Target, the RNA polymerase sigma-24 subunit from Clostridia (possibly one domain of it): METKLLERAIQGDVESFEQLIKTYNRYAYNIAYRMMGNEEDAKDMSQEALIKAYKSIKKFKMESSFSTWLYRIVINTCKDELRKRKEATYSLDETFGEDDGLKHEMSDEQSDPILIYEKAELKANIESALNRLSDDGKSVVVLKDIMGYSYDEIGEILQIPIGTVRSRLNRSRLALKEILRVQIAES

Starting design, a 68-residue minibinder: SMSPREIKKEKMLKIFDLSDKRAALVKAGEEGSLKEAAEYGKQIAEIIKEVFANAPLADLMMRLLLGP

The two are predicted to dock like this:
């Protein structure tokens, strides 16, 4: 990444910001995808996060790497949306019908039908299990176990002590393991 | 005779059981226990490769089951 692009983007140069973001679009999308659990929401959240980053780039103080700062915005954008959805769902708990049916949709892929089925089932199990974690637990699992960031990087992204990263990750991994075990046993 | 789906399910449940056994041995920390834990880890890795042959999900399962 060129430091010159970052300096120009901080000064408000739109084209420099767009070039800078091209390097990070894939990573931002991947984080959003794992946080939200589907492509449509991931696209919306990554785009919303990039807009927030553009509006905030002039305030970026270089106290962290640009990627750490950007991924913090992505994570927080996703967490805010997930919190809003939980609040809206809670407000609608008096709906007429029932509302706890989980719908697992298989993606269409051009490959072996048996492989497509097995891949979609396992993917749905993982995504369902991730969605059952707390938002804080999901964040550490996504960043560490899916995206491969170090404990130090995760602490900077989430603005929490490394000890909290370790304890939260351990608890969340155990929870995810047990959710998956139960889902598979019941299937 | 078991269907391919039933065989896969049995293997997936086995890796959770092996993971629990491995974790207990690692916690115990004795030299013989750690050697046995490594053997469970090898079995877990072999099953994960068999069950998740084409999926980047194999890396996730390895980290969940072999982490601690």
């Amino acid at each position: 990444m060129e430091t010159k692009l970052l300096e120009r983007a901080i000064q408000g140069d739109v084209e420099s910001f767009e070039q800078l973001i091209k390097t990070y679009n894939r990573y931002a999308y991947n984080i959003a995808y794992r946080m939200m659990g589907n492509e449509e929401d991931a696209k919306d959240m990554s785009q919303e996060a990039l807009i927030k980053a553009y509006k905030s780039i002039k305030k970026f103080k270089m106290e962290s790497s640009f990627s750490t700062w950007l991924y913090r915005i992505v994570i927080n954008t996703c967490k805010d949306e997930l919190r809003k959805r939980k609040e809206a769902t809670y407000s609608l708990d008096e709906t007429f019908g029932e509302d706890d049916g989980l719908k697992h949709e298989m993606s269409d892929e051009q490959s072996d039908p048996i492989l497509i089925y097995e891949k979609a089932e396992l993917k749905a199990n993982i995504e369902s299990a991730l969605n059952r974690l707390s938002d804080d637990g999901k964040s550490v699992v996504v960043l560490k176990d899916i995206m491969g960031y170090s404990y130090d990087e995760i602490g900077e992204i989430l603005q929490i002590p490394i000890g909290t990263v370790r304890s939260r990750l351990n608890r969340s991994r155990l929870a995810l393991k047990e959710i998956l075990r139960v889902q598979i046993a019941e299937s | 005779s078991m269907s391919p789906r039933e065989i896969k399910k049995e293997k997936m449940l086995k890796i959770f059981d092996l993971s629990d056994k491995r974790a207990a041995l690692v916690k115990a920390g004795e030299e013989g226990s750690l050697k046995e834990a490594a053997e469970y880890g090898k079995q877990i890795a072999e099953i994960i490769k068999e069950v998740f042959a084409n999926a980047p999900l194999a890396d996730l399962m390895m980290r969940l089951l072999l982490g601690p």

The site is mostly helical. It combines the target's nonpolar Leu122, Ile126, Leu176, Leu180, Ile184 and Ala185 with charged residues such as Asp145, Arg173, Lys177 and Arg181, and the binder meets it with helices 1 and 3. All structures and outcomes here are computed rather than measured, so real binding may differ.

## Candidate 1

Problem: What does V51Q, in the loop before the binder's helix 3, do to the starting design?

Solution: Computed binding is essentially unchanged. Val51 has no lasting contact with the target, and the longer, polar glutamine only grazes the target's Leu122. The starting sequence remains the working design.

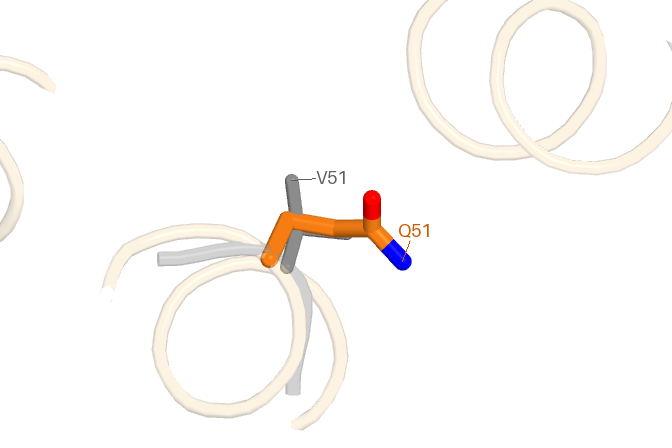
V51Q, with the old side chain gray and the new one orange; target residues, blue in these close-ups, are too distant to appear. Throughout, dashed lines are the polar contacts of just the one model drawn; some don't hold up in repeat predictions, and the text doesn't count them.

## Candidate 2

Problem: How does the binder fare with M12Q/P56M, in helices 1 and 3?

Solution: The pair is predicted to boost binding. Pro56 makes no steady contact, whereas Met56 lies against the target's Arg34 and Ile126. Gln12 keeps methionine's contact with the target's Ile184 but gives up Leu122, and the binder's Phe52 also moves from Leu122 to Ile184. The binder's Asp20 is no longer close to the target's like-charged Glu178.

Methionine's flexible, nonpolar chain plausibly suits Ile126, though neither swap is tested alone. Both enter the working design.

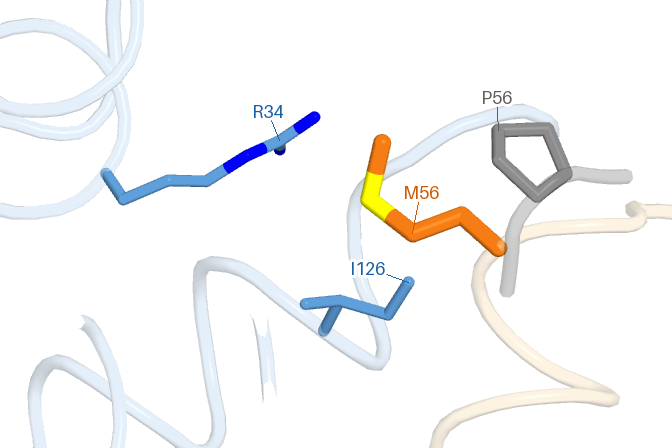
P56M with the target's Arg34 and Ile126.

## Candidate 3

Problem: What follows from making K9R/V51Q/F52P/M62E together?

Solution: This candidate comes out ahead in the prediction. Like lysine, Arg9 rests on the target's Ile184 and Ala185 and hydrogen-bonds to the Ser187 backbone, but the bond to Ala185 goes. Pro52 brushes the target's Leu115, whereas phenylalanine lay on Ile184. Positions 51 and 62 have no steady contact before or after.

Elsewhere, the binder's Lys8 gains a salt bridge to the target's Glu121, Ala53 meets Glu118, and Met56 trades Arg34 for Lys119. The binder's Ser19 loses its hydrogen bond to Lys177. The benefit may come from this resettling, but no single swap can be credited. All four are kept.

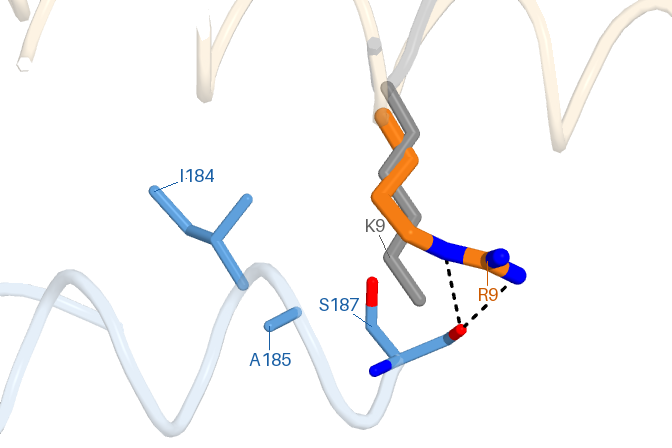
K9R with the target's Ile184, Ala185 and Ser187, the old binder laid onto the new pose.

## Candidate 4

Problem: Does reversing a charge in helix 1 with K14E matter?

Solution: Computed binding goes up. Neither lysine nor glutamate holds a contact with the target, but the binder's distant Gly67 gains a backbone hydrogen bond to the target's Arg173. The effect appears indirect, perhaps through overall charge, since the site has several basic residues. Glu14 joins the working design.

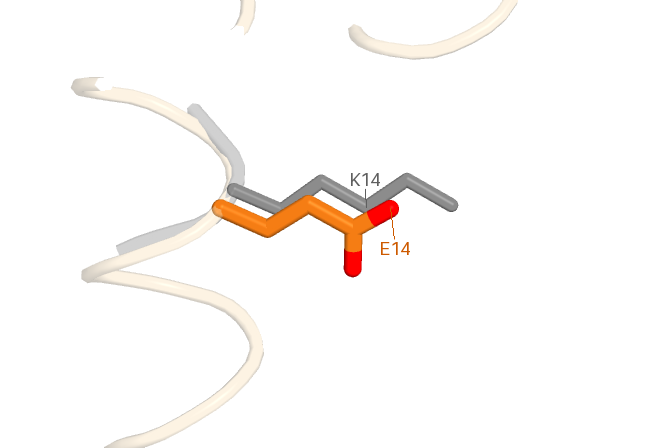
K14E, with no target residue near enough to draw.

## Candidate 5

Problem: What happens when R22M removes a positive charge further along helix 1?

Solution: The binder is more likely to bind, by the model. Position 22 makes no steady target contact with either side chain, so the contacts do not explain the gain. Met22 is carried forward.

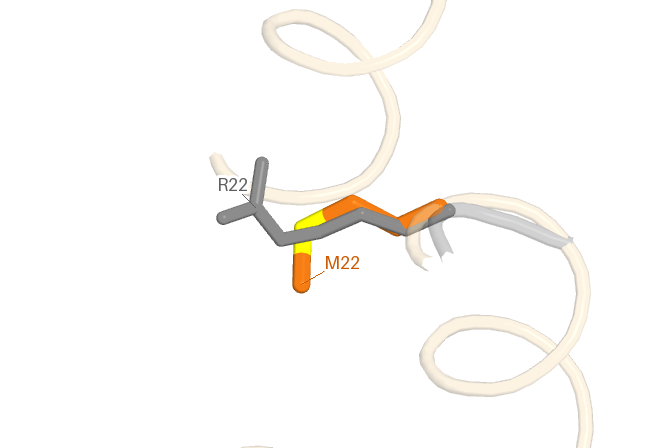
R22M, with no target residue within drawing range.

## Candidate 6

Problem: What is the effect of shortening a helix 1 side chain with Q12A?

Solution: Computed binding goes down sharply. Gln12 lies against the target's Ile184, which alanine's methyl group hardly reaches. The binder's Arg5 gains a salt bridge to the target's Glu121 and Lys8 meets Glu118, but these do not compensate. Lost coverage of Ile184 may contribute to the drop. Gln12 stays.

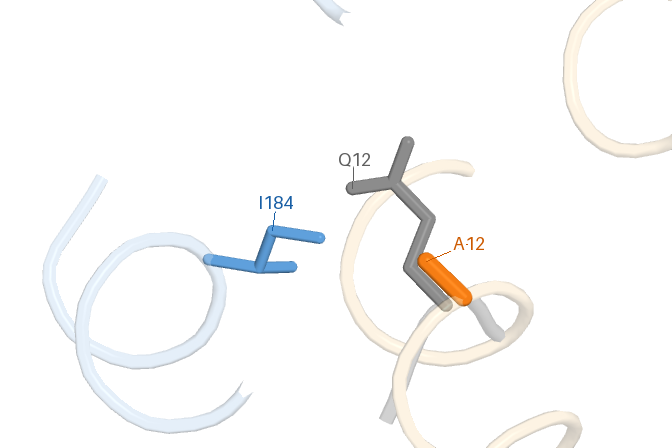
Q12A beside the target's Ile184.

## Candidate 7

Problem: How does R9I/L64M, with one swap each in helices 1 and 3, compare with the working design?

Solution: It comes out far behind in the prediction, with no reliable placement on the target. In the working design, Arg9 covers the target's Ile184 and Ala185 and bonds to the Ser187 backbone, while Leu64 nestles against Arg173, Leu176 and Lys177. Isoleucine's side chain cannot donate that hydrogen bond, and methionine changes the shape at 64. Either could matter, and both are dropped.

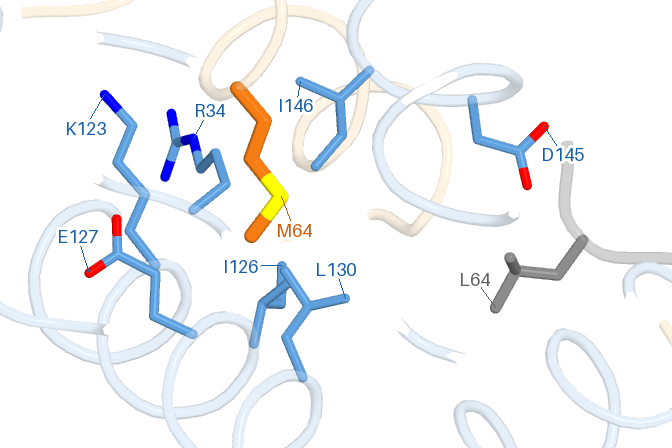
L64M laid onto the earlier design's pose, with target residues including Ile126, Leu130, Asp145 and Ile146.

## Candidate 8

Problem: What comes of replacing two leucines with L13P/L57F?

Solution: The swaps are predicted to diminish binding greatly, leaving the docking uncertain. The binder's Leu13 normally sits on the target's Ile184 and Ala185, and Leu57 on Leu122. Proline tends to disrupt a helix, and phenylalanine may be too bulky, but their effects cannot be separated here. Both leucines remain.

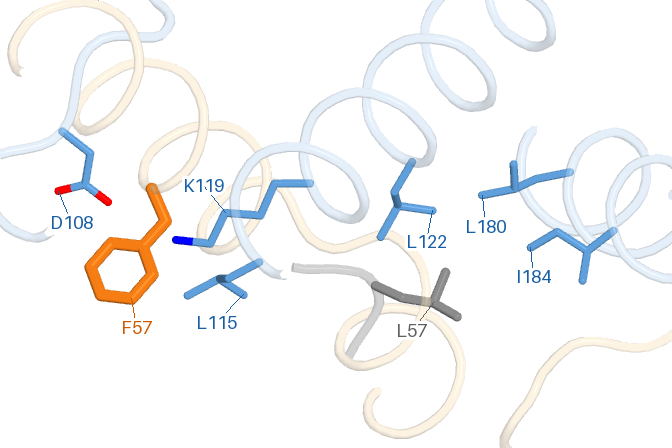
L57F laid onto the earlier design's pose, with target residues including Leu115, Leu122, Leu180 and Ile184.

## Candidate 9

Problem: What does exchanging a ring for a flexible chain with F16M do in helix 1?

Solution: The binder is much less likely to bind, by the model, and finds no dependable pose. Phe16 spans the target's Leu180 and Ile184 and the hydrocarbon stems of Lys177 and Arg181. Methionine is also nonpolar, so the result suggests that the ring's broad, rigid shape matters. Phe16 is retained.

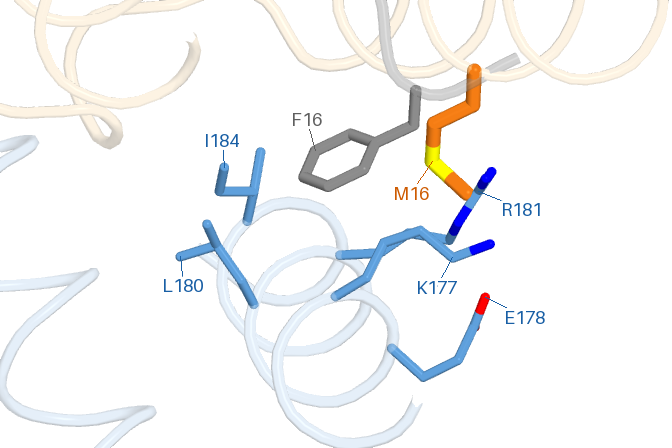
F16M laid onto the earlier design's pose, with the target's Lys177, Glu178, Leu180, Arg181 and Ile184.

## Candidate 10

Problem: How does the design respond to P52G at the start of helix 3?

Solution: Computed binding falls steeply, and the model cannot place the binder with confidence. Pro52 only skims the target's Leu115, which seems too little to explain the loss. Glycine is far more flexible than proline, or the phenylalanine originally here, and may loosen the start of the helix. Pro52 stays.

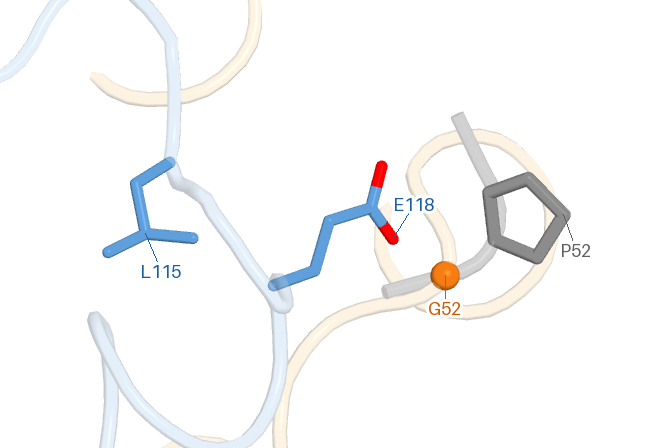
P52G with the target's Leu115 and Glu118.

## Candidate 11

Problem: What does L64M do on its own?

Solution: It comes out far behind in the prediction. Met64 keeps leucine's contacts with the target's Arg173 and Leu176 but exchanges Lys177 for Asp145. The pose shifts, and the binder's Gly67 loses its backbone hydrogen bond to Arg173. Leucine's compact, branched shape seems to seat this end better, and it is kept.

This swap alone is enough for a large predicted loss, so candidate 7 says little about Ile9.

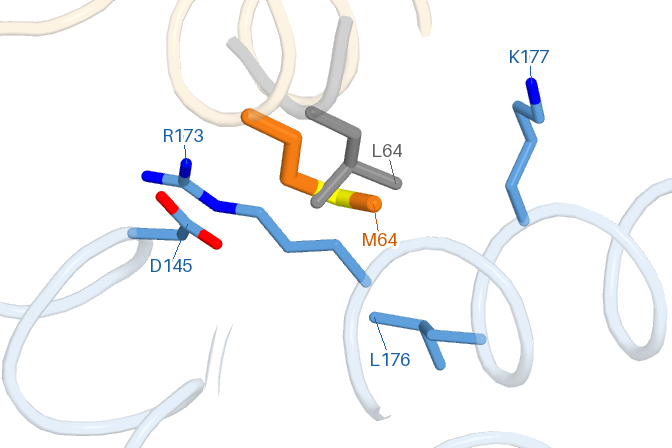
L64M with the target's Asp145, Arg173, Leu176 and Lys177.

## Candidate 12

Problem: What results from D17R/G67E, in helix 1 and the binder's tail?

Solution: The pair is predicted to diminish binding. Glu67 preserves glycine's backbone hydrogen bond to the target's Arg173 but brings a negative charge close to the target's Asp145. Asp17 formed a salt bridge with the target's Arg181 in the starting design, but by now has no steady contact, and neither does Arg17. Repulsion at 67 is a plausible cause, though it is not isolated. Neither swap is adopted.

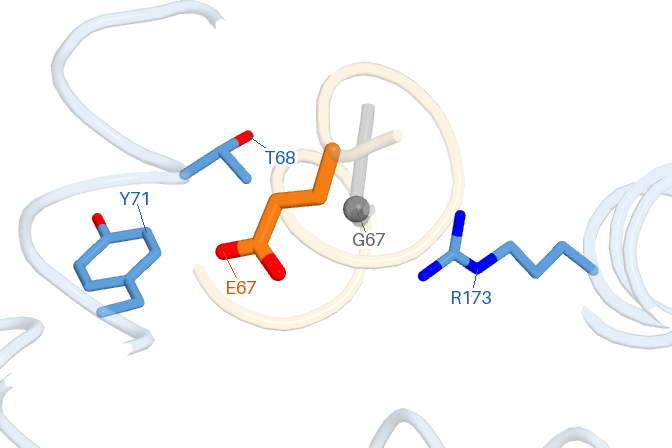
G67E with the target's Thr68, Tyr71 and Arg173, the old binder laid onto the new pose.

## Candidate 13

Problem: What happens when Q12M restores the starting residue at position 12?

Solution: Computed binding drops heavily, with no trustworthy pose. This is surprising, because Met12 touched the target's Ile184 in the starting design, just as Gln12 does now. The contacts do not account for it. With alanine also faring poorly, the present arrangement may need both glutamine's reach and its polar tip. The working design keeps Gln12.

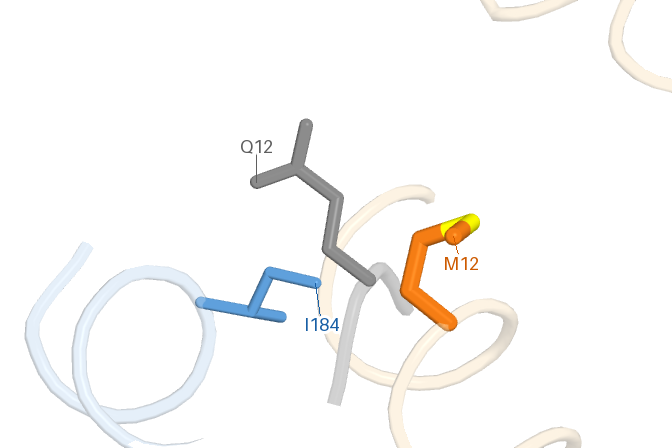
Q12M next to the target's Ile184.

## Candidate 14

Problem: What is the consequence of A45I in the binder's helix 2?

Solution: The model makes this candidate far less likely to bind and gives it no clear placement. Ala45 has no steady target contact to lose. A larger, branched side chain might disturb how the binder's own helices fit together, though that is an inference. Alanine remains.

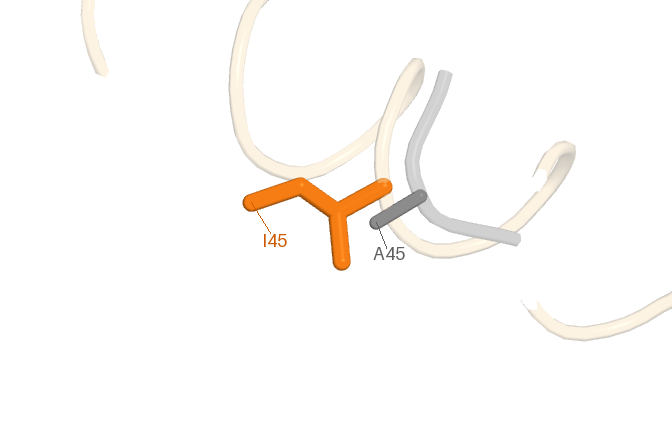
A45I laid onto the earlier design's pose, with no target residue close enough to show.

## Candidate 15

Problem: How does the combination R9A/F16W/P52I/M56R perform?

Solution: It is predicted to diminish binding severely, and its pose is unresolved. Alanine lacks Arg9's reach toward the target's Ser187, tryptophan enlarges the ring at 16, and isoleucine removes proline's constraint at 52. Met56 lies across the target's Lys119, Leu122, Lys123 and Ile126, where arginine would put a positive charge near lysines. Any of these could contribute, and none is kept.

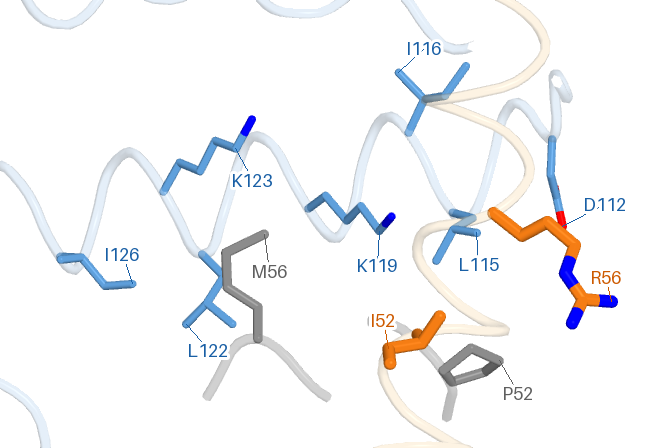
M56R/P52I laid onto the earlier design's pose, with target residues including Leu115, Lys119, Leu122, Lys123 and Ile126.

## Candidate 16

Problem: Where does F16E/M56L/M61Q/R63A leave the binder?

Solution: It ends up far behind in the prediction, without a convincing docked position. Glutamate puts a charge where Phe16 covers the target's Leu180 and Ile184, and leucine has less reach than Met56. Glutamine makes Met61's contact with the target's Lys177 more polar, while alanine cannot supply Arg63's hydrogen bond to the Asp145 backbone. The loss cannot be assigned to one swap, and the working design is unchanged.

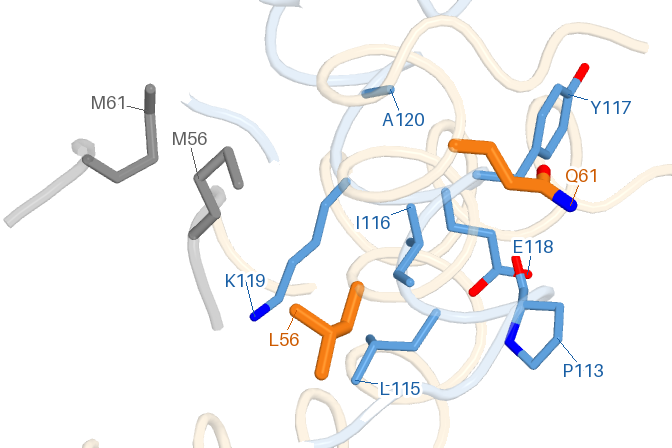
M56L/M61Q laid onto the earlier design's pose, with target residues including Leu115, Ile116, Glu118 and Lys119.

## Candidate 17

Problem: What does P68R do at the binder's C-terminus?

Solution: Computed binding goes down by a wide margin, and the pose becomes unreliable. The backbone of Pro68 hydrogen-bonds to the target's Tyr151 and Arg173. Arginine has the same backbone oxygen, so the cause may be lost rigidity or a positive charge near Arg173. Pro68 is retained.

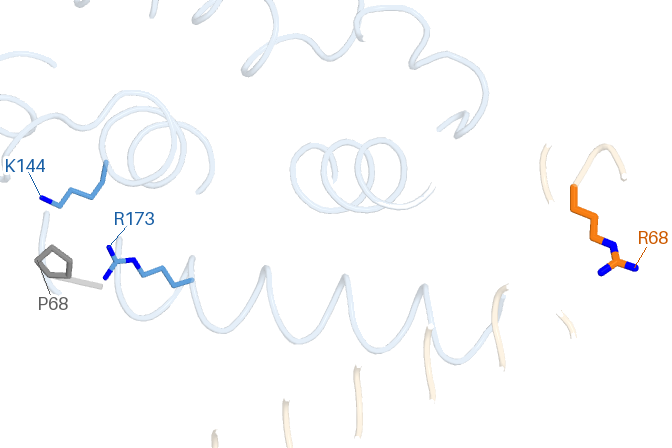
P68R laid onto the earlier design's pose, with the target's Lys144 and Arg173.

## Candidate 18

Problem: What changes when R9K returns lysine to position 9?

Solution: Predicted binding holds about level. Lys9 keeps arginine's contacts with the target's Ile184, Ala185 and Ser187 and adds a hydrogen bond to the Ala185 backbone. Either long, basic side chain appears to serve, suggesting that K9R contributed little in candidate 3. Arg9 stays.

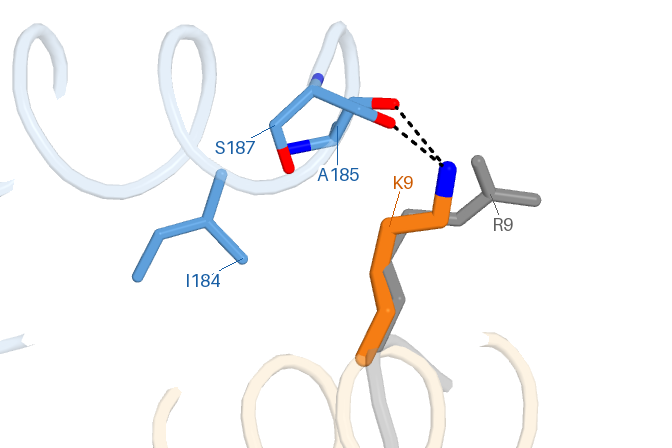
R9K with the target's Ile184, Ala185 and Ser187.

## What the predictions favor

The best design overall is candidate 5, carrying K9R/M12Q/K14E/R22M/V51Q/F52P/P56M/M62E. It comes out far ahead of the start in predicted binding, with a confidently modelled interface.

Final sequence: SMSPREIKREKQLEIFDLSDKMAALVKAGEEGSLKEAAEYGKQIAEIIKEQPANAMLADLMERLLLGP

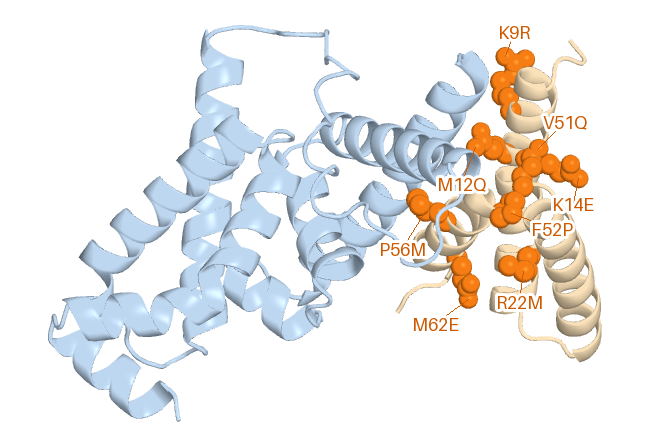
The final complex, with the target pale blue, the binder pale orange and side chains that differ from the start as orange spheres.

On the binder's helix 1, the predictions favor covering the target's Ile184 and its neighbors with phenylalanine at 16, glutamine at 12, leucine at 13, and arginine or lysine at 9. The binder's Lys8 and Asp20 add salt bridges to the target's Glu121 and Lys177.

On helix 3, they favor nonpolar Met56, Leu57 and Leu60 over the target's Leu122 and Ile126, and Leu64 against Arg173, Leu176 and Lys177. The binder's Met61 and Leu65 also meet Lys177, and Arg63 bonds to the Asp145 backbone. Of these helix 3 residues, only Leu64 is tested alone. The Gly67–Pro68 tail supplies backbone hydrogen bonds to the target's Arg173 and Tyr151. Away from the interface, Glu14 and Met22 are preferred to the original basic residues.

The predictions disfavor methionine at 12, 16 or 64, alanine at 12, isoleucine at 45, glycine at 52 and arginine at 68. Less certainly, they also argue against a negative charge at 67, near the target's Asp145.